Biochemist: What are we starting from?

The target is a YHS domain-containing protein from Verrucomicrobiaceae: MNLPNQFRLLLSLLLALAPVQAEEPANPTCPIMTEDEADVEAKVSYQGHDIFFCCSPCVKQFKKEPDYYVALFQIMKSVPAVQAVKVPGDIHLLEQRFCPFSDKRLVGPASPSVEYKGVKVYFSKPGHLKTWEADPDKYAKEAYAKGLLPQLKGKI

The starting design is a 64-residue minibinder: NIFILVNYIVYYFYEVKGVDYKKLLKARERFERRYERAEREGKLGREDKLDLLEDFLNEVESLV

Here is the predicted structure of the unmutated complex.
């Protein structure tokens, strides 16, 4: 009924060799590029809580208006680490959440934008401005039909 | 071939700009994953490929 001493030693060594979990991002998915895996090296501290992004451009985007994005992350429940933090000031979220040309990528007030029919339309990258300006009515109609531009309700 | 161009950009930023090679390889891997996702979704027209390349360029430029 006794297991061999080698087996007990092997089992103990296997338990002692169980990996110390390498640091994992507390949020496994980037909250700005929402289809991309978070990177443990692409983090920003907000009120003593770490937020993890996929890459440096998302870190830079967040750092331009961190209070805005934390308020948005709280609505989306995408970053548990900051769900309970108190965001200073009165944050007015845009009606638009996502870029019409990268429809899983969040935008914010400092994102590249154009005016269209009296409201702003925001994009994830400056190159999208050139695409939009080539045929604004076409792209507005397409993005509105997908639900990406709710601010155009009643204007299109 | 867009992957040939991406590899030349990795070489340029490594050799000329002095960017850490491991970070460049992570950027290339992220480009490859985004490309494969776009391919699965049927979103690899000319403008889609330029958009993917812009993401890659923004990432590697941010490492300088």
């Amino acid at each position: 009924m006794n297991l061999p001493n080698q087996f007990r030693l092997l089992l103990s060594l296997l338990l002692a060799l169980a990996p110390v979990q390498a640091e994992e991002p507390a949020n496994p998915t980037c909250p700005i590029m929402t289809e991309d895996e978070a990177d443990v090296e692409a983090k920003v501290s907000y009120q003593g809580h770490d937020i993890f992004f996929c890459c440096s451009p998302c870190v830079k985007q967040f750092k331009k208006e961190p209070d805005y994005y934390v308020a948005l992350f709280q609505i989306m429940k995408s970053v548990p680490a900051v769900q309970a933090v108190k965001v200073p000031g009165d944050i007015h979220l845009l009606e638009q959440r996502f870029c019409p040309f990268s429809d899983k990528r969040l935008v914010g007030p400092a994102s590249p934008s154009v005016e269209y029919k009296g409201v702003k339309v925001y994009f994830s990258k400056p190159g999208h401005l050139k695409t939009w300006e080539a045929d604004p009515d076409k792209y507005a109609k397409e993005a509105y039909a997908k639900g990406l531009l709710p601010q155009l309700k009643g204007k299109i | 071939n867009i992957f040939i161009l991406v590899n030349y950009i990795v070489y340029y930023f490594y050799e000329v700009k002095g960017v850490d090679y491991k970070k460049l390889l992570k950027a290339r891997e992220r480009f490859e994953r985004r490309y494969e996702r776009a391919e699965r979704e049927g979103k690899l027209g000319r403008e889609d490929k330029l958009d993917l390349l812009e993401d890659f360029l923004n990432e590697v430029e941010s490492l300088v």

Structural biologist: The binder sits against the target through its second and third helices. Helix 2 presents positive side chains to the target's acidic loop at Glu35, Asp36 and Asp39, while helix 3 presents negative ones to the target's Arg105 and Lys125. All structures and outcomes here are plausible model predictions, unverified by measurement.

Biochemist: With that design as the reference, round one puts glutamate in place of binder Arg34, which forms a salt bridge with target Asp36.

Structural biologist: Computed binding goes down sharply, and the binder has no reliable placement. The mutation probably turns attraction to Asp36 into repulsion.

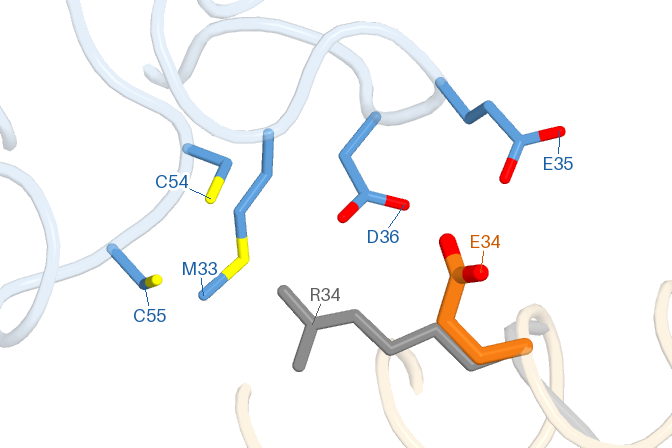
Glutamate (orange) in place of Arg34 (gray), laid onto the earlier pose, with target residues including Glu35 and Asp36 in blue. Dashes in these pictures mark polar contacts in a single prediction; the text follows the consensus of the predictions, so the two can differ.

Biochemist: Binder Arg37 lies against target Glu35, hydrogen-bonds to its backbone, and pairs with both Glu35 and Asp36. What about histidine there?

Structural biologist: Predicted binding is much weaker. His37 keeps no lasting contact, presumably being too short and mostly uncharged.

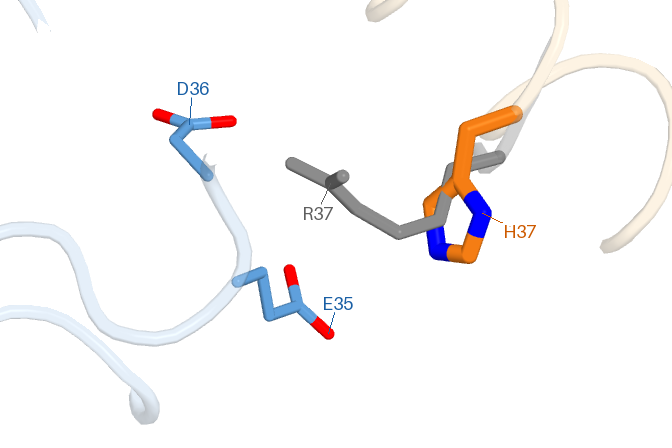
Histidine in place of Arg37, with target Glu35 and Asp36.

Biochemist: And lysine in place of binder Arg30, which rests against target Cys54 and Cys55 and hydrogen-bonds to the Cys54 backbone?

Structural biologist: Computed binding goes down. Lys30 keeps that hydrogen bond and gains a salt bridge to target Asp39, but loses the packing against the cysteines. Arginine's broad, flat tip may cover them better.

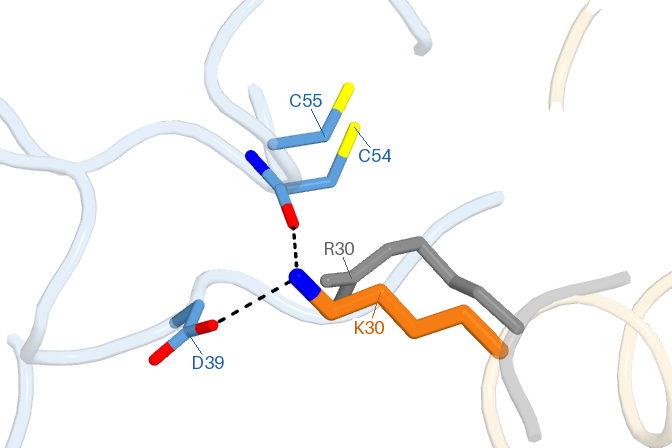
Lysine in place of Arg30, with target Asp39, Cys54 and Cys55.

Biochemist: Suppose aspartate replaces binder Arg34, the partner of target Asp36.

Structural biologist: The prediction is for far weaker binding, again with an uncertain pose. Either acid seems ill suited to facing an acidic loop.

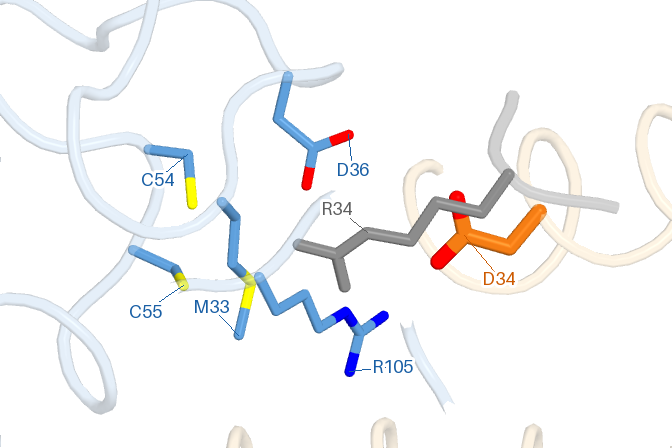
Aspartate in place of Arg34, with target residues including Asp36 and Arg105.

Biochemist: What does lysine do in place of binder Arg37, with its hold on target Glu35 and Asp36?

Structural biologist: It weakens predicted binding, though less than histidine. Lys37 retains only the salt bridge to Glu35. Charge appears to help, but arginine's branched tip can also engage Asp36 and the backbone.

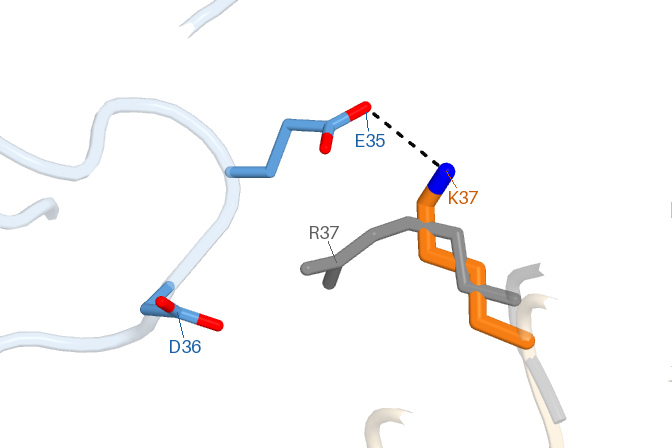
Lysine in place of Arg37, with target Glu35 and Asp36.

Biochemist: Take leucine in place of binder Arg34 and its bridge to target Asp36.

Structural biologist: Computed binding drops steeply. Leu34 only grazes target Asp36 and Arg105. Binder Arg30 picks up Asp36, but nears Arg105 and loses its bond to target Cys54. Since a neutral residue also fares poorly, the salt bridge from position 34 probably matters in itself.

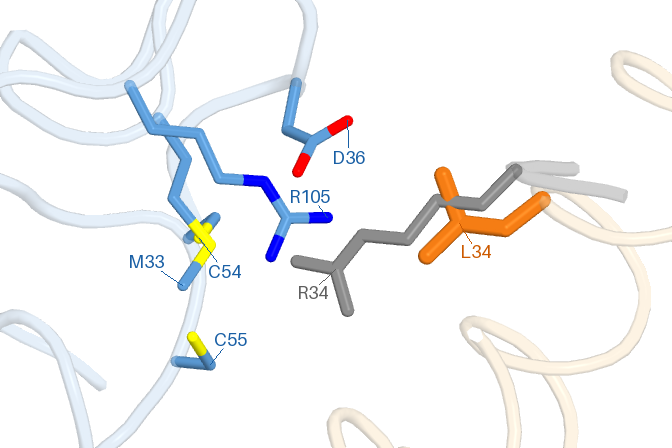
Leucine in place of Arg34, with target residues including Asp36, Cys54 and Arg105.

Biochemist: Binder Lys22, on helix 2, has no consistent target contact. What happens with arginine?

Structural biologist: Predicted binding is stronger, and this becomes the reference. Arg22 forms a salt bridge with target Glu41, likely helped by its slightly longer reach.

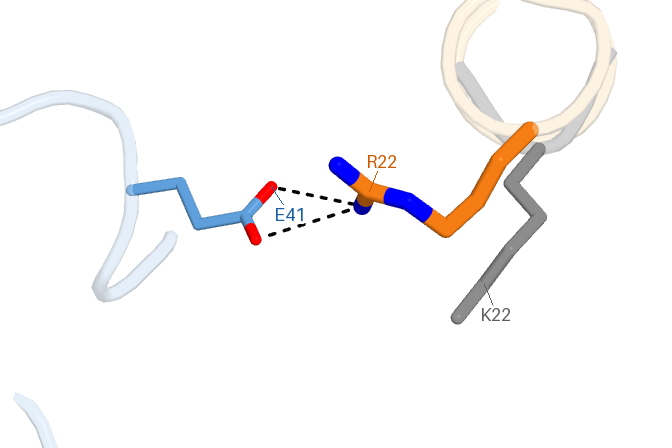
Arginine in place of Lys22, with target Glu41.

Biochemist: On helix 3, Asp51 hydrogen-bonds to target His128 and holds target Lys125 by a salt bridge and a backbone hydrogen bond. How does tyrosine compare?

Structural biologist: Computed binding goes down. Tyr51 leans against His128 and hydrogen-bonds to target Thr131, but lets go of Lys125, while binder Glu54 loses a bond to the backbone of target Gly127. The ring's contacts apparently cannot replace those polar links.

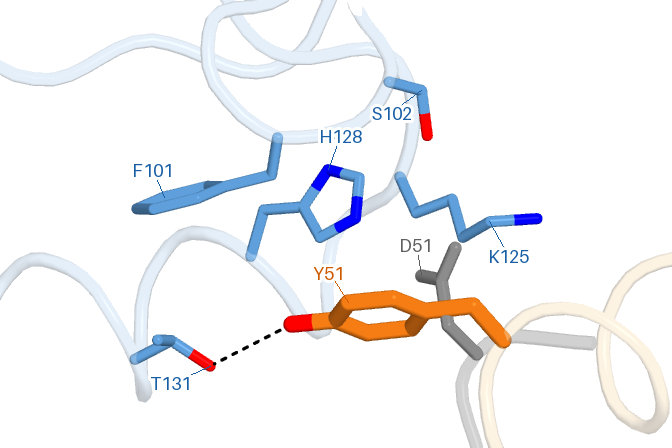
Tyrosine in place of Asp51, with target residues including Lys125, His128 and Thr131.

Biochemist: What about asparagine in place of binder Glu59, which lies against target Cys55 and Pro57 in the starting design?

Structural biologist: Predicted binding is far weaker, with no dependable pose. A shorter side chain might lose that packing, but the contacts don't explain so large an effect.

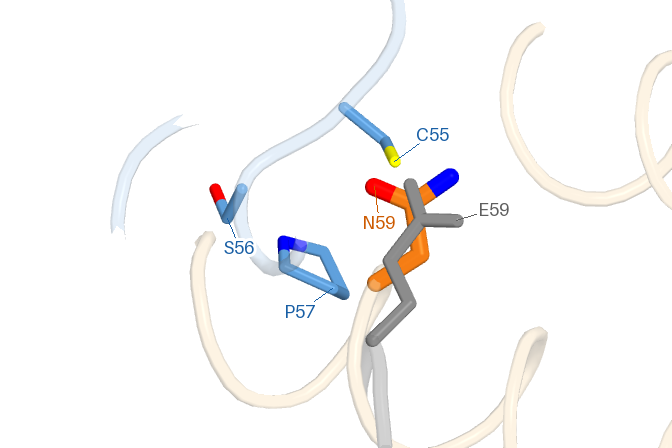
Asparagine in place of Glu59, with target Cys55, Ser56 and Pro57.

Biochemist: Binder Ser62 hydrogen-bonds to target Ser56. And with threonine instead?

Structural biologist: Computed binding goes up, so Thr62 joins Arg22 in the reference. It keeps the hydrogen bond and also meets target Pro57, plausibly through its extra methyl group.

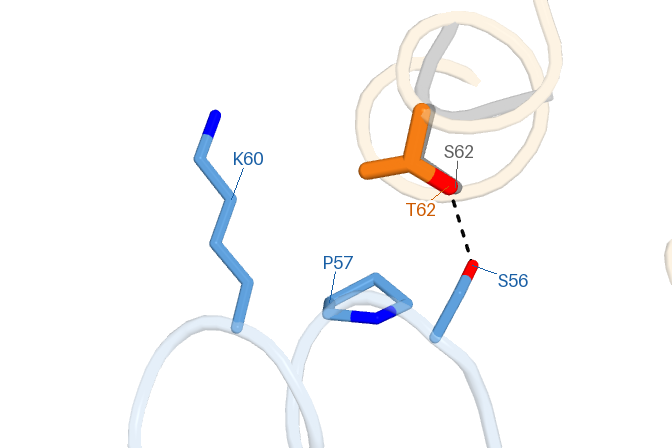
Threonine in place of Ser62, with target Ser56, Pro57 and Lys60.

Biochemist: What of lysine in place of binder Glu39, which has no regular contact with the target?

Structural biologist: Predicted binding is about the same, and the reference stands. Lys39 makes no stable contact either, so the charge here probably matters little.

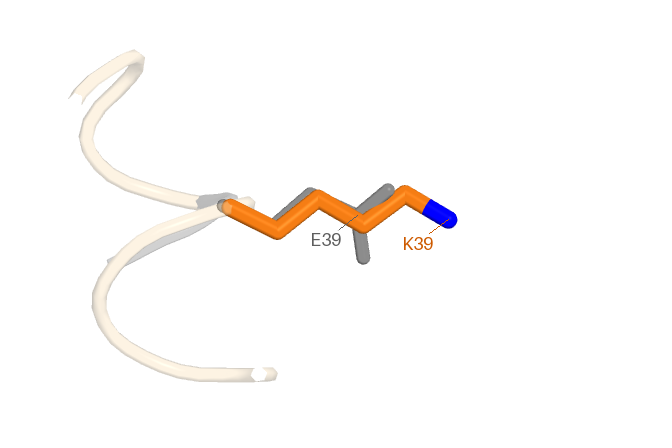
Lysine in place of Glu39, with no target residue close enough to draw.

Biochemist: Binder Asp55 forms salt bridges with target Arg105 and Lys125. Suppose it becomes asparagine.

Structural biologist: There is a large fall in computed binding. Asn55 only hydrogen-bonds to Lys125, although binder Glu54 now pairs with that lysine. With the shape nearly unchanged, lost charge is the likely cause.

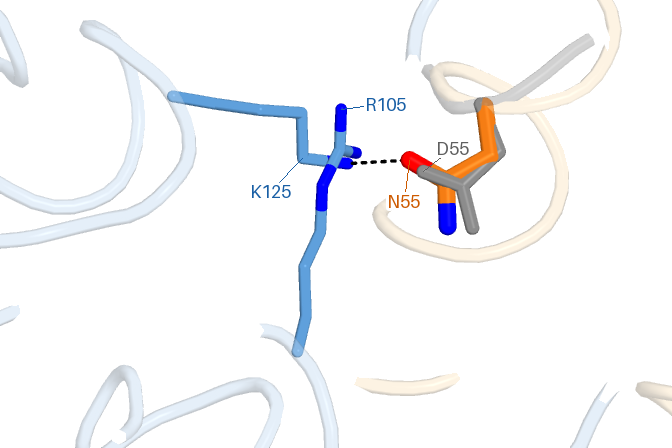
Asparagine in place of Asp55, with target Arg105 and Lys125.

Biochemist: And isoleucine in place of binder Asn58, which just brushes target Pro57 and Lys125?

Structural biologist: That gives stronger predicted binding, and Ile58 is carried into the reference. It nestles against both residues, where the proline ring and the lysine's hydrocarbon stem likely suit a nonpolar neighbour.

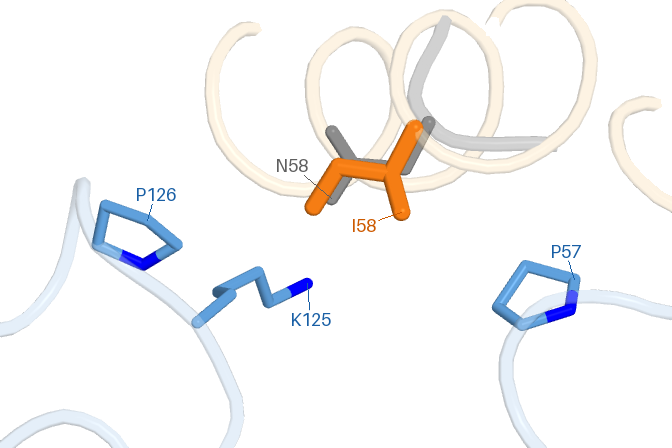
Isoleucine in place of Asn58, with target Pro57, Lys125 and Pro126.

Biochemist: What if serine returns in place of binder Thr62, which bonds to target Ser56 and touches Pro57?

Structural biologist: Computed binding is essentially unchanged, so Thr62 stays. Ser62 keeps both contacts and also reaches target Lys60. Perhaps the methyl group matters less once Ile58 lies against Pro57.

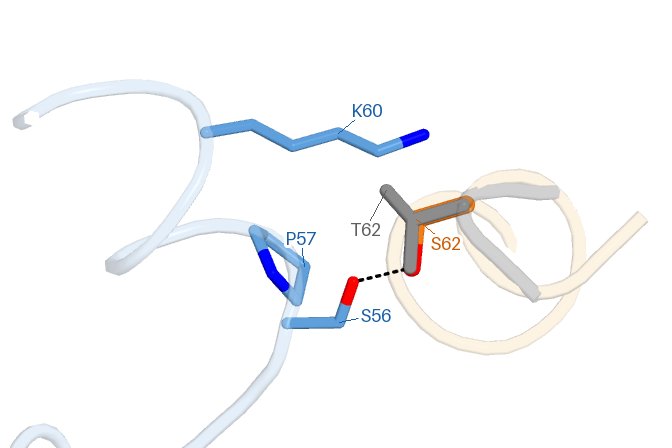
Serine in place of Thr62, with target Ser56, Pro57 and Lys60.

Biochemist: How about glutamate in place of binder Asp55, the partner of target Arg105 and Lys125?

Structural biologist: Predicted binding is weaker. Glu55 keeps both salt bridges and lies against target Met33 and Lys125, but binder Asp51 loses its backbone hydrogen bond with that lysine. The extra length may disturb the local fit.

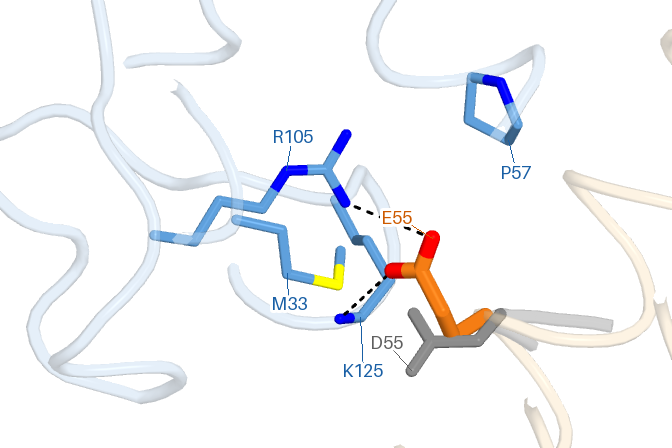
Glutamate in place of Asp55, with target residues including Met33, Arg105 and Lys125.

Biochemist: And serine in place of that same salt-bridging Asp55?

Structural biologist: Down goes computed binding. Ser55 offers just a hydrogen bond to target Lys125. Together, the variants suggest that both charge and length count, though the contacts don't show why serine costs less than asparagine.

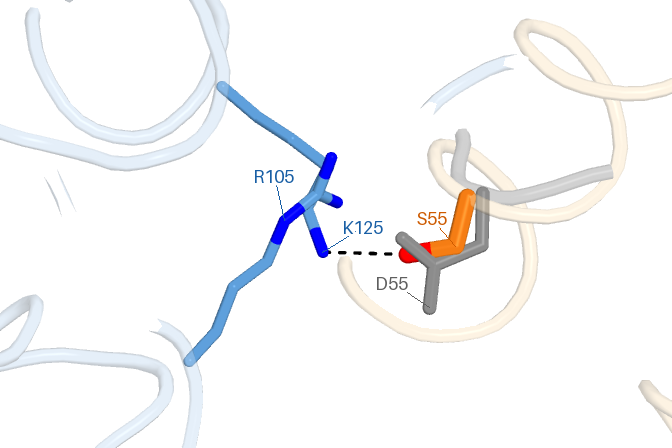
Serine in place of Asp55, with target Arg105 and Lys125.

Biochemist: Binder Ile58 sits against target Pro57 and Lys125. What does lysine do there?

Structural biologist: It makes predicted binding much weaker. Lys58 still touches Pro57 but loses Lys125, and binder Glu54 loses its bond to target Gly127. A positive charge beside Lys125 is probably unwelcome.

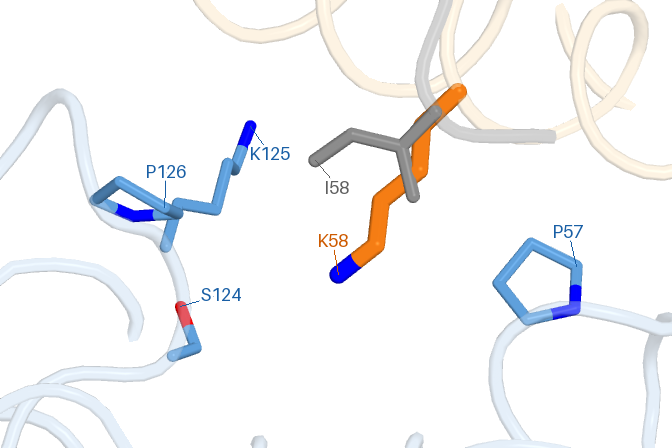
Lysine in place of Ile58, with target residues including Pro57 and Lys125.

Biochemist: Which design comes out best overall?

Structural biologist: The one carrying Arg22, Ile58 and Thr62. Its predicted binding is far stronger than the starting design's, and its interface is modelled with confidence.

Its sequence is: NIFILVNYIVYYFYEVKGVDYRKLLKARERFERRYERAEREGKLGREDKLDLLEDFLIEVETLV

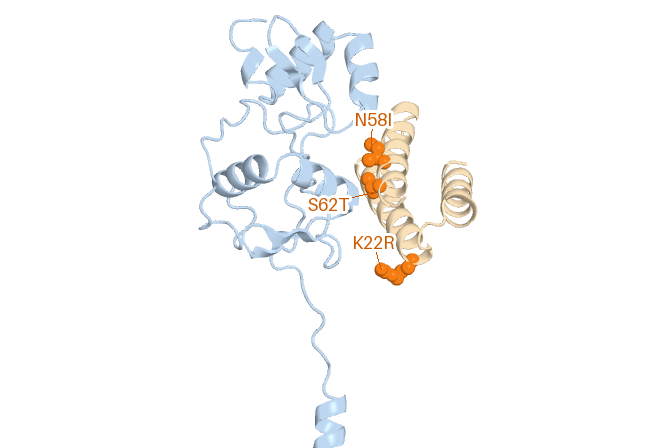
The whole final complex, with the target pale blue, the binder pale orange and the side chains that differ from the start as orange spheres.

Biochemist: So what does this target want from a binder?

Structural biologist: On helix 2, the predictions favor arginine at 22, 34 and 37, facing the target's Glu41, Asp36 and Glu35, and at 30, against its Cys54 and Cys55. Binder Lys26 adds salt bridges but is never varied. On helix 3, they favor aspartates at 51 and 55 for the target's Lys125 and Arg105. Around target Pro57, they favor nonpolar isoleucine at 58, glutamate at 59, and a small hydroxyl side chain at 62 that bonds to target Ser56.

They argue against acids or leucine at 34, lysine at 30, 37 or 58, histidine at 37, tyrosine at 51 and asparagine at 59, and against neutralizing or lengthening Asp55. On this surface, the right charge seems to need the right shape and reach as well.